Antibody Fv design against an excisionase-family DNA-binding protein

The starting design was an antibody Fv that the prediction could not seat on the target with any confidence. The target was an excisionase-family DNA-binding domain protein from Pseudonocardiaceae. Nothing was measured in a lab: every structure and outcome here was computed.

Target: MTAPSHRTTAPQQDPPSRLYTPAEAADILTVRESWLRRQAGQRRIPCTFLGKHLRFSDADIQQIIAAGSRPTSGRRRTRRR

Starting design: VH: QVQLVQSGPEVKKPGTSMKISCKASGFTSGIDYIQWVRQARGQRLEWIGWINVDDDEANYAQKFQERVTITRDMSTSTAYMELSSLRSEDTAVYYCAAAESGRAGFAYWGQGTLVTVSS VL: DIQMTQSPSSLSASVGDRVTITCRASQSVYSFLNWYQQKPGRAPKLLIYAASRLQSGVPSRFSGSGSGTDFTLTISSLQPEDFATYYCQQIARRPRTFGQGTKLEIK

Predicted structure:
């Protein structure tokens, strides 16, 4: 007896997070997909897995955006290495 | 700090093509995408597409998919947008824009290129 | 496509007034929303990104708030140079759509 296979691409929750592919997340973040995948593989940025597939929630992307910017009033940002 | 400088205004006849350049200068190493947006007189901004400056992969809004080509010349740090089969409703100011890596906002904009399509 | 609707379409205000402009998305864009200022004949200028983050070099009288479908741009004390049209933009999904704009006129 074969169990029915199912594949659920969960739609983005009302109103909670959507899961983004690395390509979609890279587009939103304006970074290279390869860079994003390396950072995630090195555990330098938050990410979410859907099974074995790398994904990013809206919270993950928000944390990445927040880490890359800070309120500055007369301060210069340090350059990234 | 990135500066984007676009080619000058164009007057075109319907059915022809136009090609606009967008030259990037300054600290461009932190720019991963150049996007193109247009604005007809009195209308909202409309996203056309973008190109990844690392591997030259381009993506387009579905509305433009059949008529637009976005390319880049790495040696001159210049992106190009070509729109074919022009019609009067393509009359608009065309902008290129860029964001720093890891940011979601487009802080760098070209000065705009007016393209007028008339007989 | 995600529809972005701004309110009001235009308004008049005096120097020193507190001004609020709203932007509503037809479906959730979470916090992936930008605000731009545009003066006639000029390219847009980024004011706010990620719904509430102030762009470097933008005066602190500008602020953004909201998430999901409802967003607000606030100018706490209007200045003469703030006469412009303001646009929101969602970047949660392609195509990256803009609101129709809010024209702010100085009385």
């Amino acid at each position: 007896m074969t169990a029915p296979s199912h594949r659920t691409t969960a739609p983005q929750q009302d109103p909670p997070s959507r899961l983004y592919t690395p390509a979609e997340a890279a587009d939103i973040l304006t970074v290279r997909e390869s860079w994003l995948r390396r950072q995630a593989g090195q555990r330098r940025i938050p990410c979410t897995f859907l099974g074995k597939h790398l994904r990013f929630s809206d919270a993950d992307i928000q944390q990445i955006i927040a880490a890359g910017s800070r309120p500055t009033s007369g301060r210069r940002r340090t350059r990234r290495r | 700090q990135v500066q984007l400088v676009q080619s000058g205004p164009e007057v075109k006849k319907p059915g022809t093509s136009m090609k606009i350049s967008c030259k990037a200068s300054g600290f461009t190493s932190g720019i991963d995408y150049i996007q193109w947006v247009r604005q007809a007189r009195g209308q909202r901004l409309e996203w056309i597409g973008w190109i990844n400056v690392d591997d030259d992969e381009a993506n387009y809004a579905q509305k433009f998919q059949e008529r637009v080509t976005i390319t880049r010349d790495m040696s001159t740090s210049t992106a190009y947008m070509e729109l074919s089969s022009l019609r009067s409703e393509d009359t608009a100011v065309y902008y290129c824009a860029a964001a720093e890596s890891g940011r979601a906002g487009f802080a760098y904009w070209g000065q705009g290129t007016l393209v007028t399509v008339s007989s | 496509d995600i529809q972005m609707t701004q309110s009001p379409s235009s308004l008049s205000a005096s120097v020193g007034d507190r001004v609020t402009i709203t932007c509503r998305a037809s479906q959730s864009v979470y916090s992936f929303l930008n605000w731009y200022q545009q003066k006639p004949g000029r390219a847009p200028k980024l004011l706010i990104y990620a719904a509430s983050r102030l762009q470097s070099g933008v005066p602190s009288r500008f602020s953004g708030s909201g998430s999901g479908t409802d967003f607000t741009l606030t100018i706490s004390s209007l200045q003469p140079e703030d006469f412009a049209t303001y646009y929101c933009q969602q970047i949660a999904r392609r195509p990256r759509t803009f609101g129709q704009g809010t024209k702010l006129e100085i009385k």

HC and LC mark the antibody's heavy- and light-chain residues, numbered sequentially along each chain. Each step made substitutions in the baseline, the best design so far, and was compared with it.

Step 1. HC G102T in CDR-H3, together with LC R96L in CDR-L3, came out behind in the prediction. The pair added a branched side chain and removed a positive charge, but neither design had a reliable pose to explain the result.

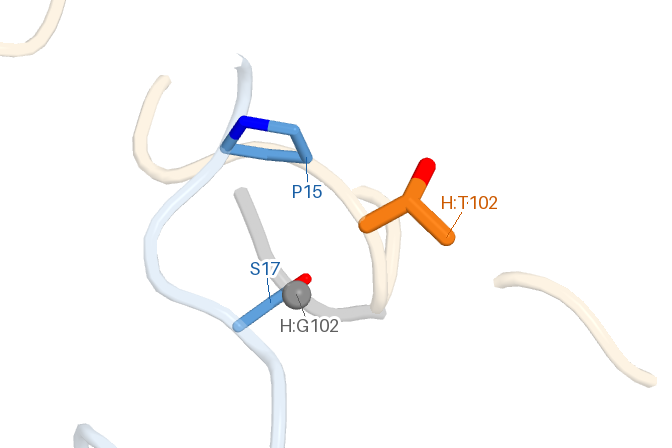
HC G102T near target P15 and S17, with the old binder laid onto the new pose, the old side chain gray, the new one orange and target residues blue. These views use one predicted model apiece and draw its polar contacts as dashes; the text follows the consensus of the predictions, so the two can differ.

Step 2. HC D32T in CDR-H1 and LC R96F also finished behind. Both replaced charged side chains with neutral ones. Placement remained uncertain, so no particular contact could be blamed.

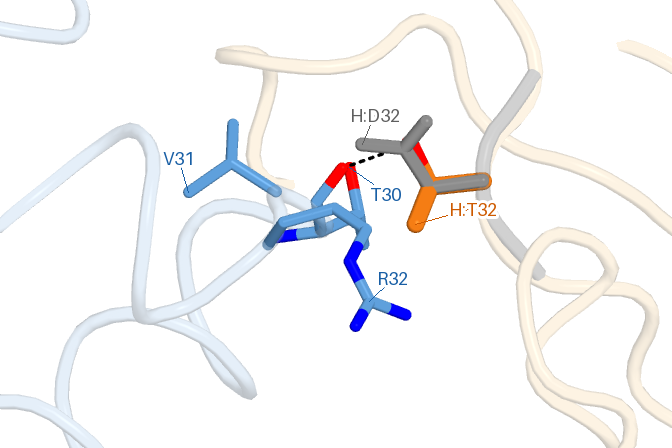
HC D32T near target T30, V31 and R32, with the old binder laid onto the new pose.

Step 3. LC F32L in CDR-L1 put the design behind the baseline. An aromatic ring gave way to a smaller aliphatic group, again with no dependable contacts to interpret.

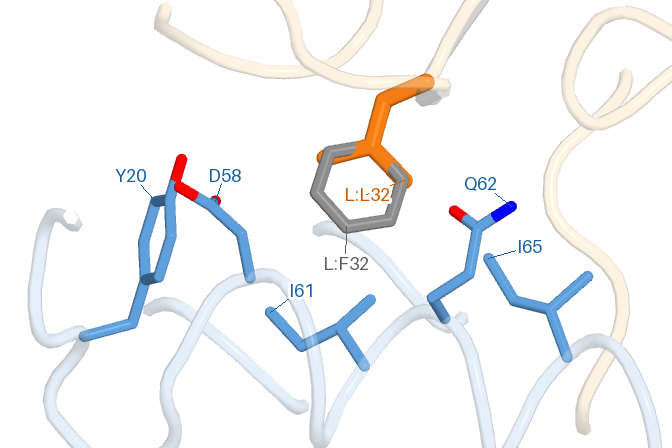
LC F32L near target Y20, D58, I61, Q62 and I65, with the old binder laid onto the new pose.

Step 4. LC R96H came out level in the prediction. The histidine, shorter than arginine and mostly uncharged, made no consistent contact with the target. The baseline was kept.

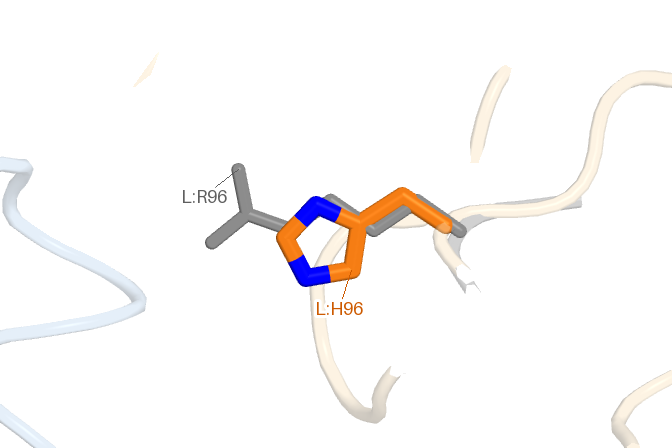
LC R96H, with the old binder laid onto the new pose and no target residue close enough to draw.

Step 5. LC R96L on its own fell behind, still without a settled pose. Leucine could therefore have accounted for the loss in step 1 without HC G102T. The histidine result hinted that this position suited a polar side chain better than a hydrophobic one.

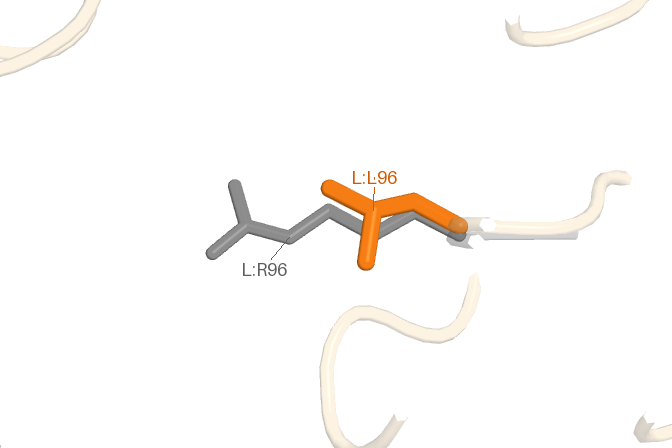
LC R96L, with the old binder laid onto the new pose and no target residue near enough to show.

Step 6. HC S101A in CDR-H3 came out ahead in the prediction and became the baseline. The Fv now had a discernible pose, with the alanine grazing target L29, T30, V31 and R70. Losing the hydroxyl may have suited this partly nonpolar spot, though such light contact did not fully explain the gain.

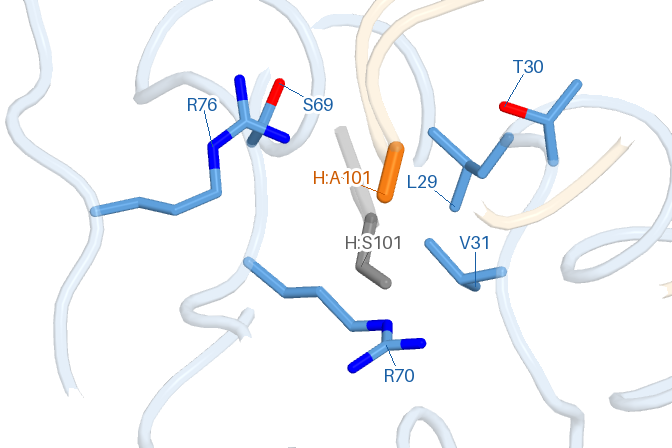
HC S101A beside target L29, T30, V31, S69, R70 and R76.

Step 7. With HC A101D and LC R94Y in CDR-L3, the design dropped far behind. The aspartate put a charge where alanine had brushed the target's L29–V31 stretch, and tyrosine could not replace the salt bridge from LC R94 to target D27. The pose became uncertain again, and either substitution could have been responsible.

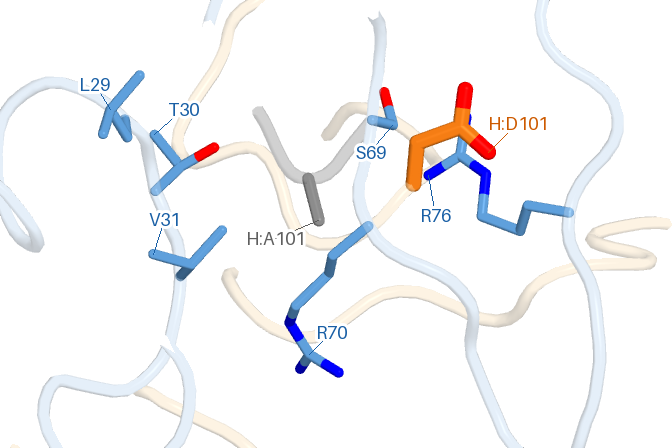
HC A101D near target L29, T30, V31, S69, R70 and R76, with the variant laid onto the earlier design's pose.

Step 8. HC G30Q in CDR-H1, HC A101L and HC R103L together came out behind. The old residues had made only glancing contacts: HC G30 with target T72, HC A101 around target L29–V31, and HC R103 with target L29, I65 and S69. No reliable pose survived. Extra bulk at HC 101 was one possible cause, but it was not isolated.

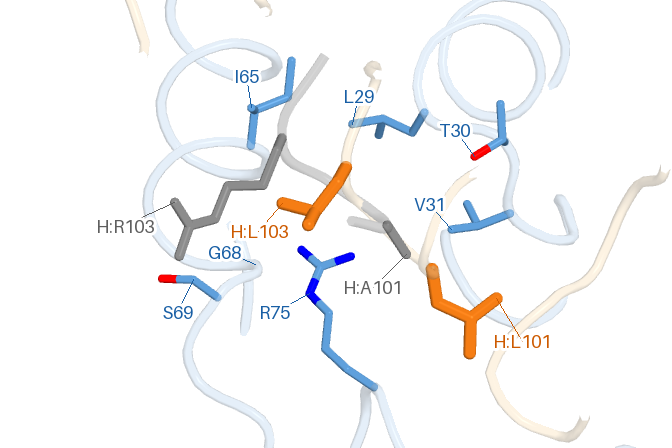
HC A101L and R103L near target L29, T30, V31, I65, G68, S69 and R75.

Step 9. HC D54E and HC E57K in CDR-H2, with LC Y30D in CDR-L1, came out far ahead in the prediction, and all were carried forward. HC 54 still rested against target R32, and HC 57 still had no lasting contact. LC Y30 had lain against target S17, R18 and D58, whereas the aspartate hydrogen-bonded to target Y20, despite sitting close to the like charge of D58.

The pose shifted. LC S31 gained a hydrogen bond to target D58, and LC A50 and R53 gained bonds to target Q62, while HC Y33 lost its bond to the target V31 backbone. This new seating of the light chain plausibly drove the gain, but no single substitution could be credited.

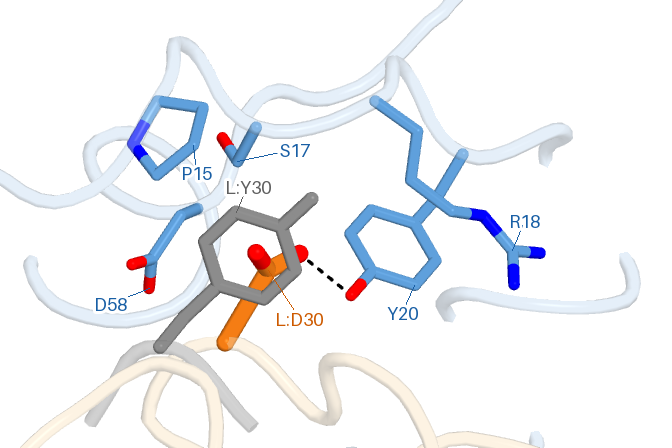
LC Y30D among target P15, S17, R18, Y20 and D58.

Step 10. HC A104G in CDR-H3 and LC R96K moved ahead and formed the new baseline. The alanine had packed against target I28 and I65; the glycine instead bonded through its backbone to target T30. Lysine kept arginine's hydrogen bond to the target D27 backbone and added a salt bridge to that residue.

HC Y33 regained its bond to target V31, HC W50 bonded to target D27, and HC R103 paired backbone to backbone with target L29. These gains apparently outweighed losing the LC A50 and R53 bonds to target Q62 and the packing of HC F106 on target T30. Glycine may have let CDR-H3 fit more closely, though its effect was not separated from the lysine's.

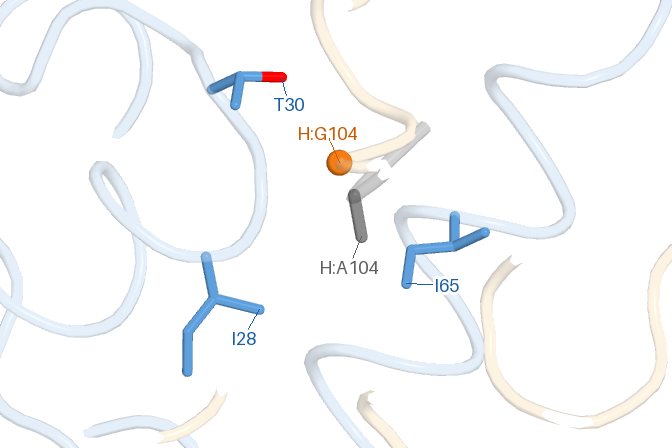
HC A104G beside target I28, T30 and I65.

Step 11. HC G102A, HC G104V and LC D30W left the design far behind. HC 102 lost its backbone bond to target L29, and HC 104 traded its bond to target T30 for packing on I28, L29 and I65. The tryptophan lay against target P15 and bonded to D58, but the bond to Y20 was gone. HC E100, HC R103 and LC S31 also lost hydrogen bonds. The added hydrophobic contact seemed a poor exchange for this polar network.

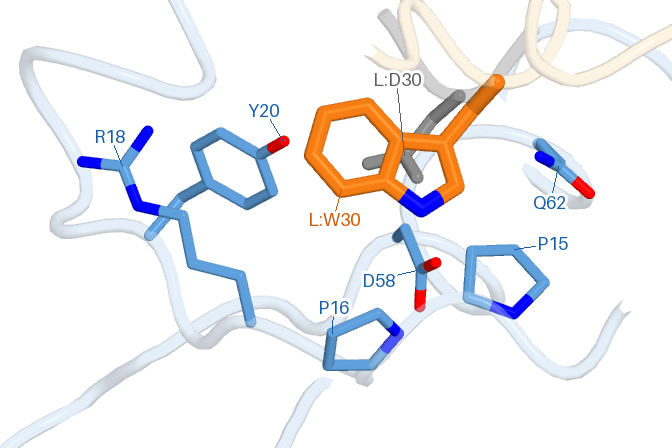
LC D30W among target P15, P16, R18, Y20, D58 and Q62.

Step 12. HC D55E in CDR-H2 with LC F32L finished level, leaving the baseline unchanged. The longer glutamate just reached target E33. Leucine kept phenylalanine's packing on target Y20 and I28 but not on D58 and I61, and HC D32, HC G104 and LC S31 each lost a hydrogen bond. The contacts did not explain why this cost so little, when LC F32L had fallen behind in step 3.

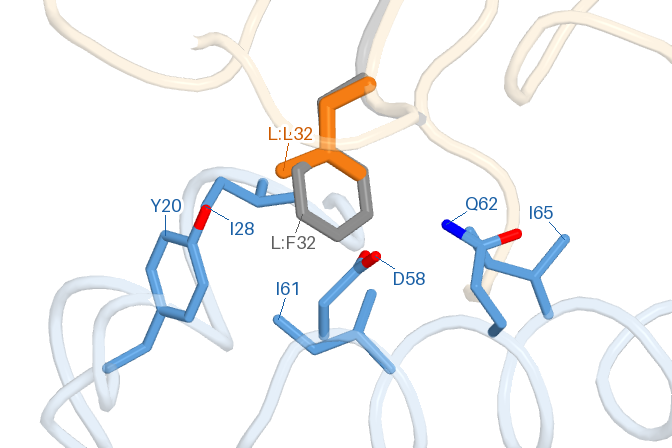
LC F32L among target Y20, I28, D58, I61, Q62 and I65.

Step 13. LC S28G, I91L and R94D came out behind in the prediction. LC 28 made no regular contact either way. At LC 91, leucine only skimmed target I28, where isoleucine had packed. At LC 94, a salt bridge to target D27 became a pairing of negative charges, a likely contributor to the loss. LC K96 also lost its bond to the D27 backbone, HC G104 its bond to target T30, and LC R93 its packing on target R18.

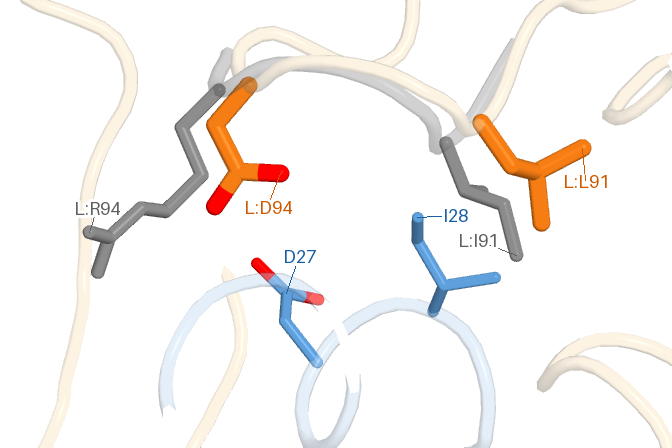
LC R94D and I91L beside target D27 and I28.

Step 14. LC R93G and R94G in CDR-L3 came out even with the baseline and were not kept. Neither glycine held a contact. The salt bridge from LC R94 to target D27 disappeared, but so did the like-charge contact between LC R93 and target R18. These effects may have cancelled, or LC K96 may have been partner enough for D27.

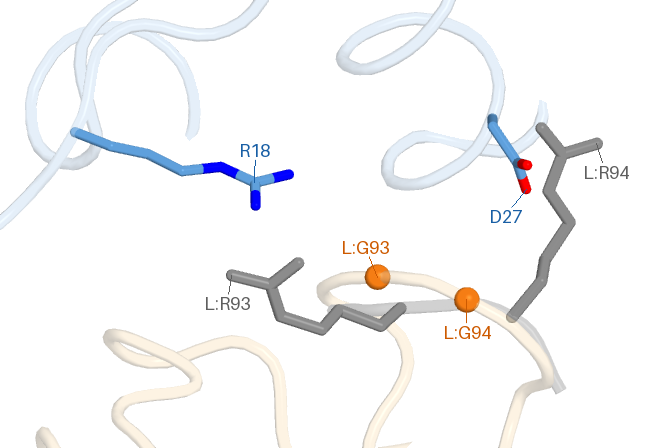
LC R93G and R94G near target R18 and D27.

Step 15. HC G102Y and LC S31H made no clear difference in the prediction and were not adopted. Tyrosine kept the backbone bond to target L29 and added packing on V31, W35, I64 and G68, so HC 102 did not require glycine. Histidine preserved serine's bonds to target D58 and Q62. The new packing may have been offset by the loss of backbone bonds from HC R103 and G104 and of HC D32's packing on target V31.

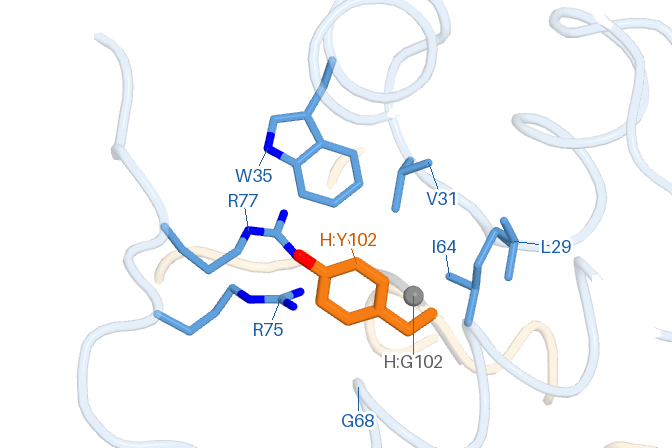
HC G102Y among target L29, V31, W35, I64, G68, R75 and R77.

The best design overall came from step 10. It carried HC S101A, D54E, E57K and A104G with LC Y30D and R96K, and finished far ahead of the start, with a confidently predicted interface.

Final design: VH: QVQLVQSGPEVKKPGTSMKISCKASGFTSGIDYIQWVRQARGQRLEWIGWINVEDDKANYAQKFQERVTITRDMSTSTAYMELSSLRSEDTAVYYCAAAEAGRGGFAYWGQGTLVTVSS VL: DIQMTQSPSSLSASVGDRVTITCRASQSVDSFLNWYQQKPGRAPKLLIYAASRLQSGVPSRFSGSGSGTDFTLTISSLQPEDFATYYCQQIARRPKTFGQGTKLEIK

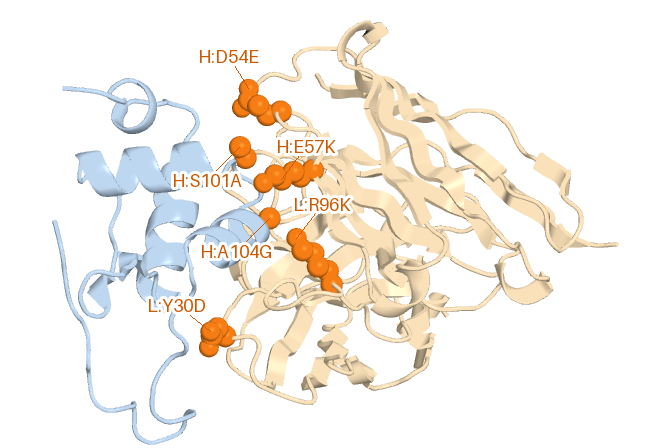
The whole final complex, with the target pale blue, the binder pale orange and side chains that differ from the start as orange spheres.

The predictions favored a binder that hydrogen-bonded along the target's L29–R32 stretch. CDR-H3 did this through the backbone of HC 100 and 102–104, with alanine at HC 101 and glycine at HC 104. HC Y33 bonded to the target V31 backbone, and acidic HC D32 paired with target R32. Target D27 was best met by a positive partner, LC K96, supported by HC W50 and the seemingly more dispensable LC R94.

On the target's helices, the predictions favored nonpolar packing: LC F32 and I91 on I28, and LC Y49, A50 and R53 on I65. Polar side chains at LC 30 and 31 supplied bonds to target Y20, D58 and Q62. They disfavored leucine at LC 96 and, with the caveat that these came in combinations, aspartate or leucine at HC 101, valine at HC 104, tryptophan at LC 30 and a negative charge facing target D27.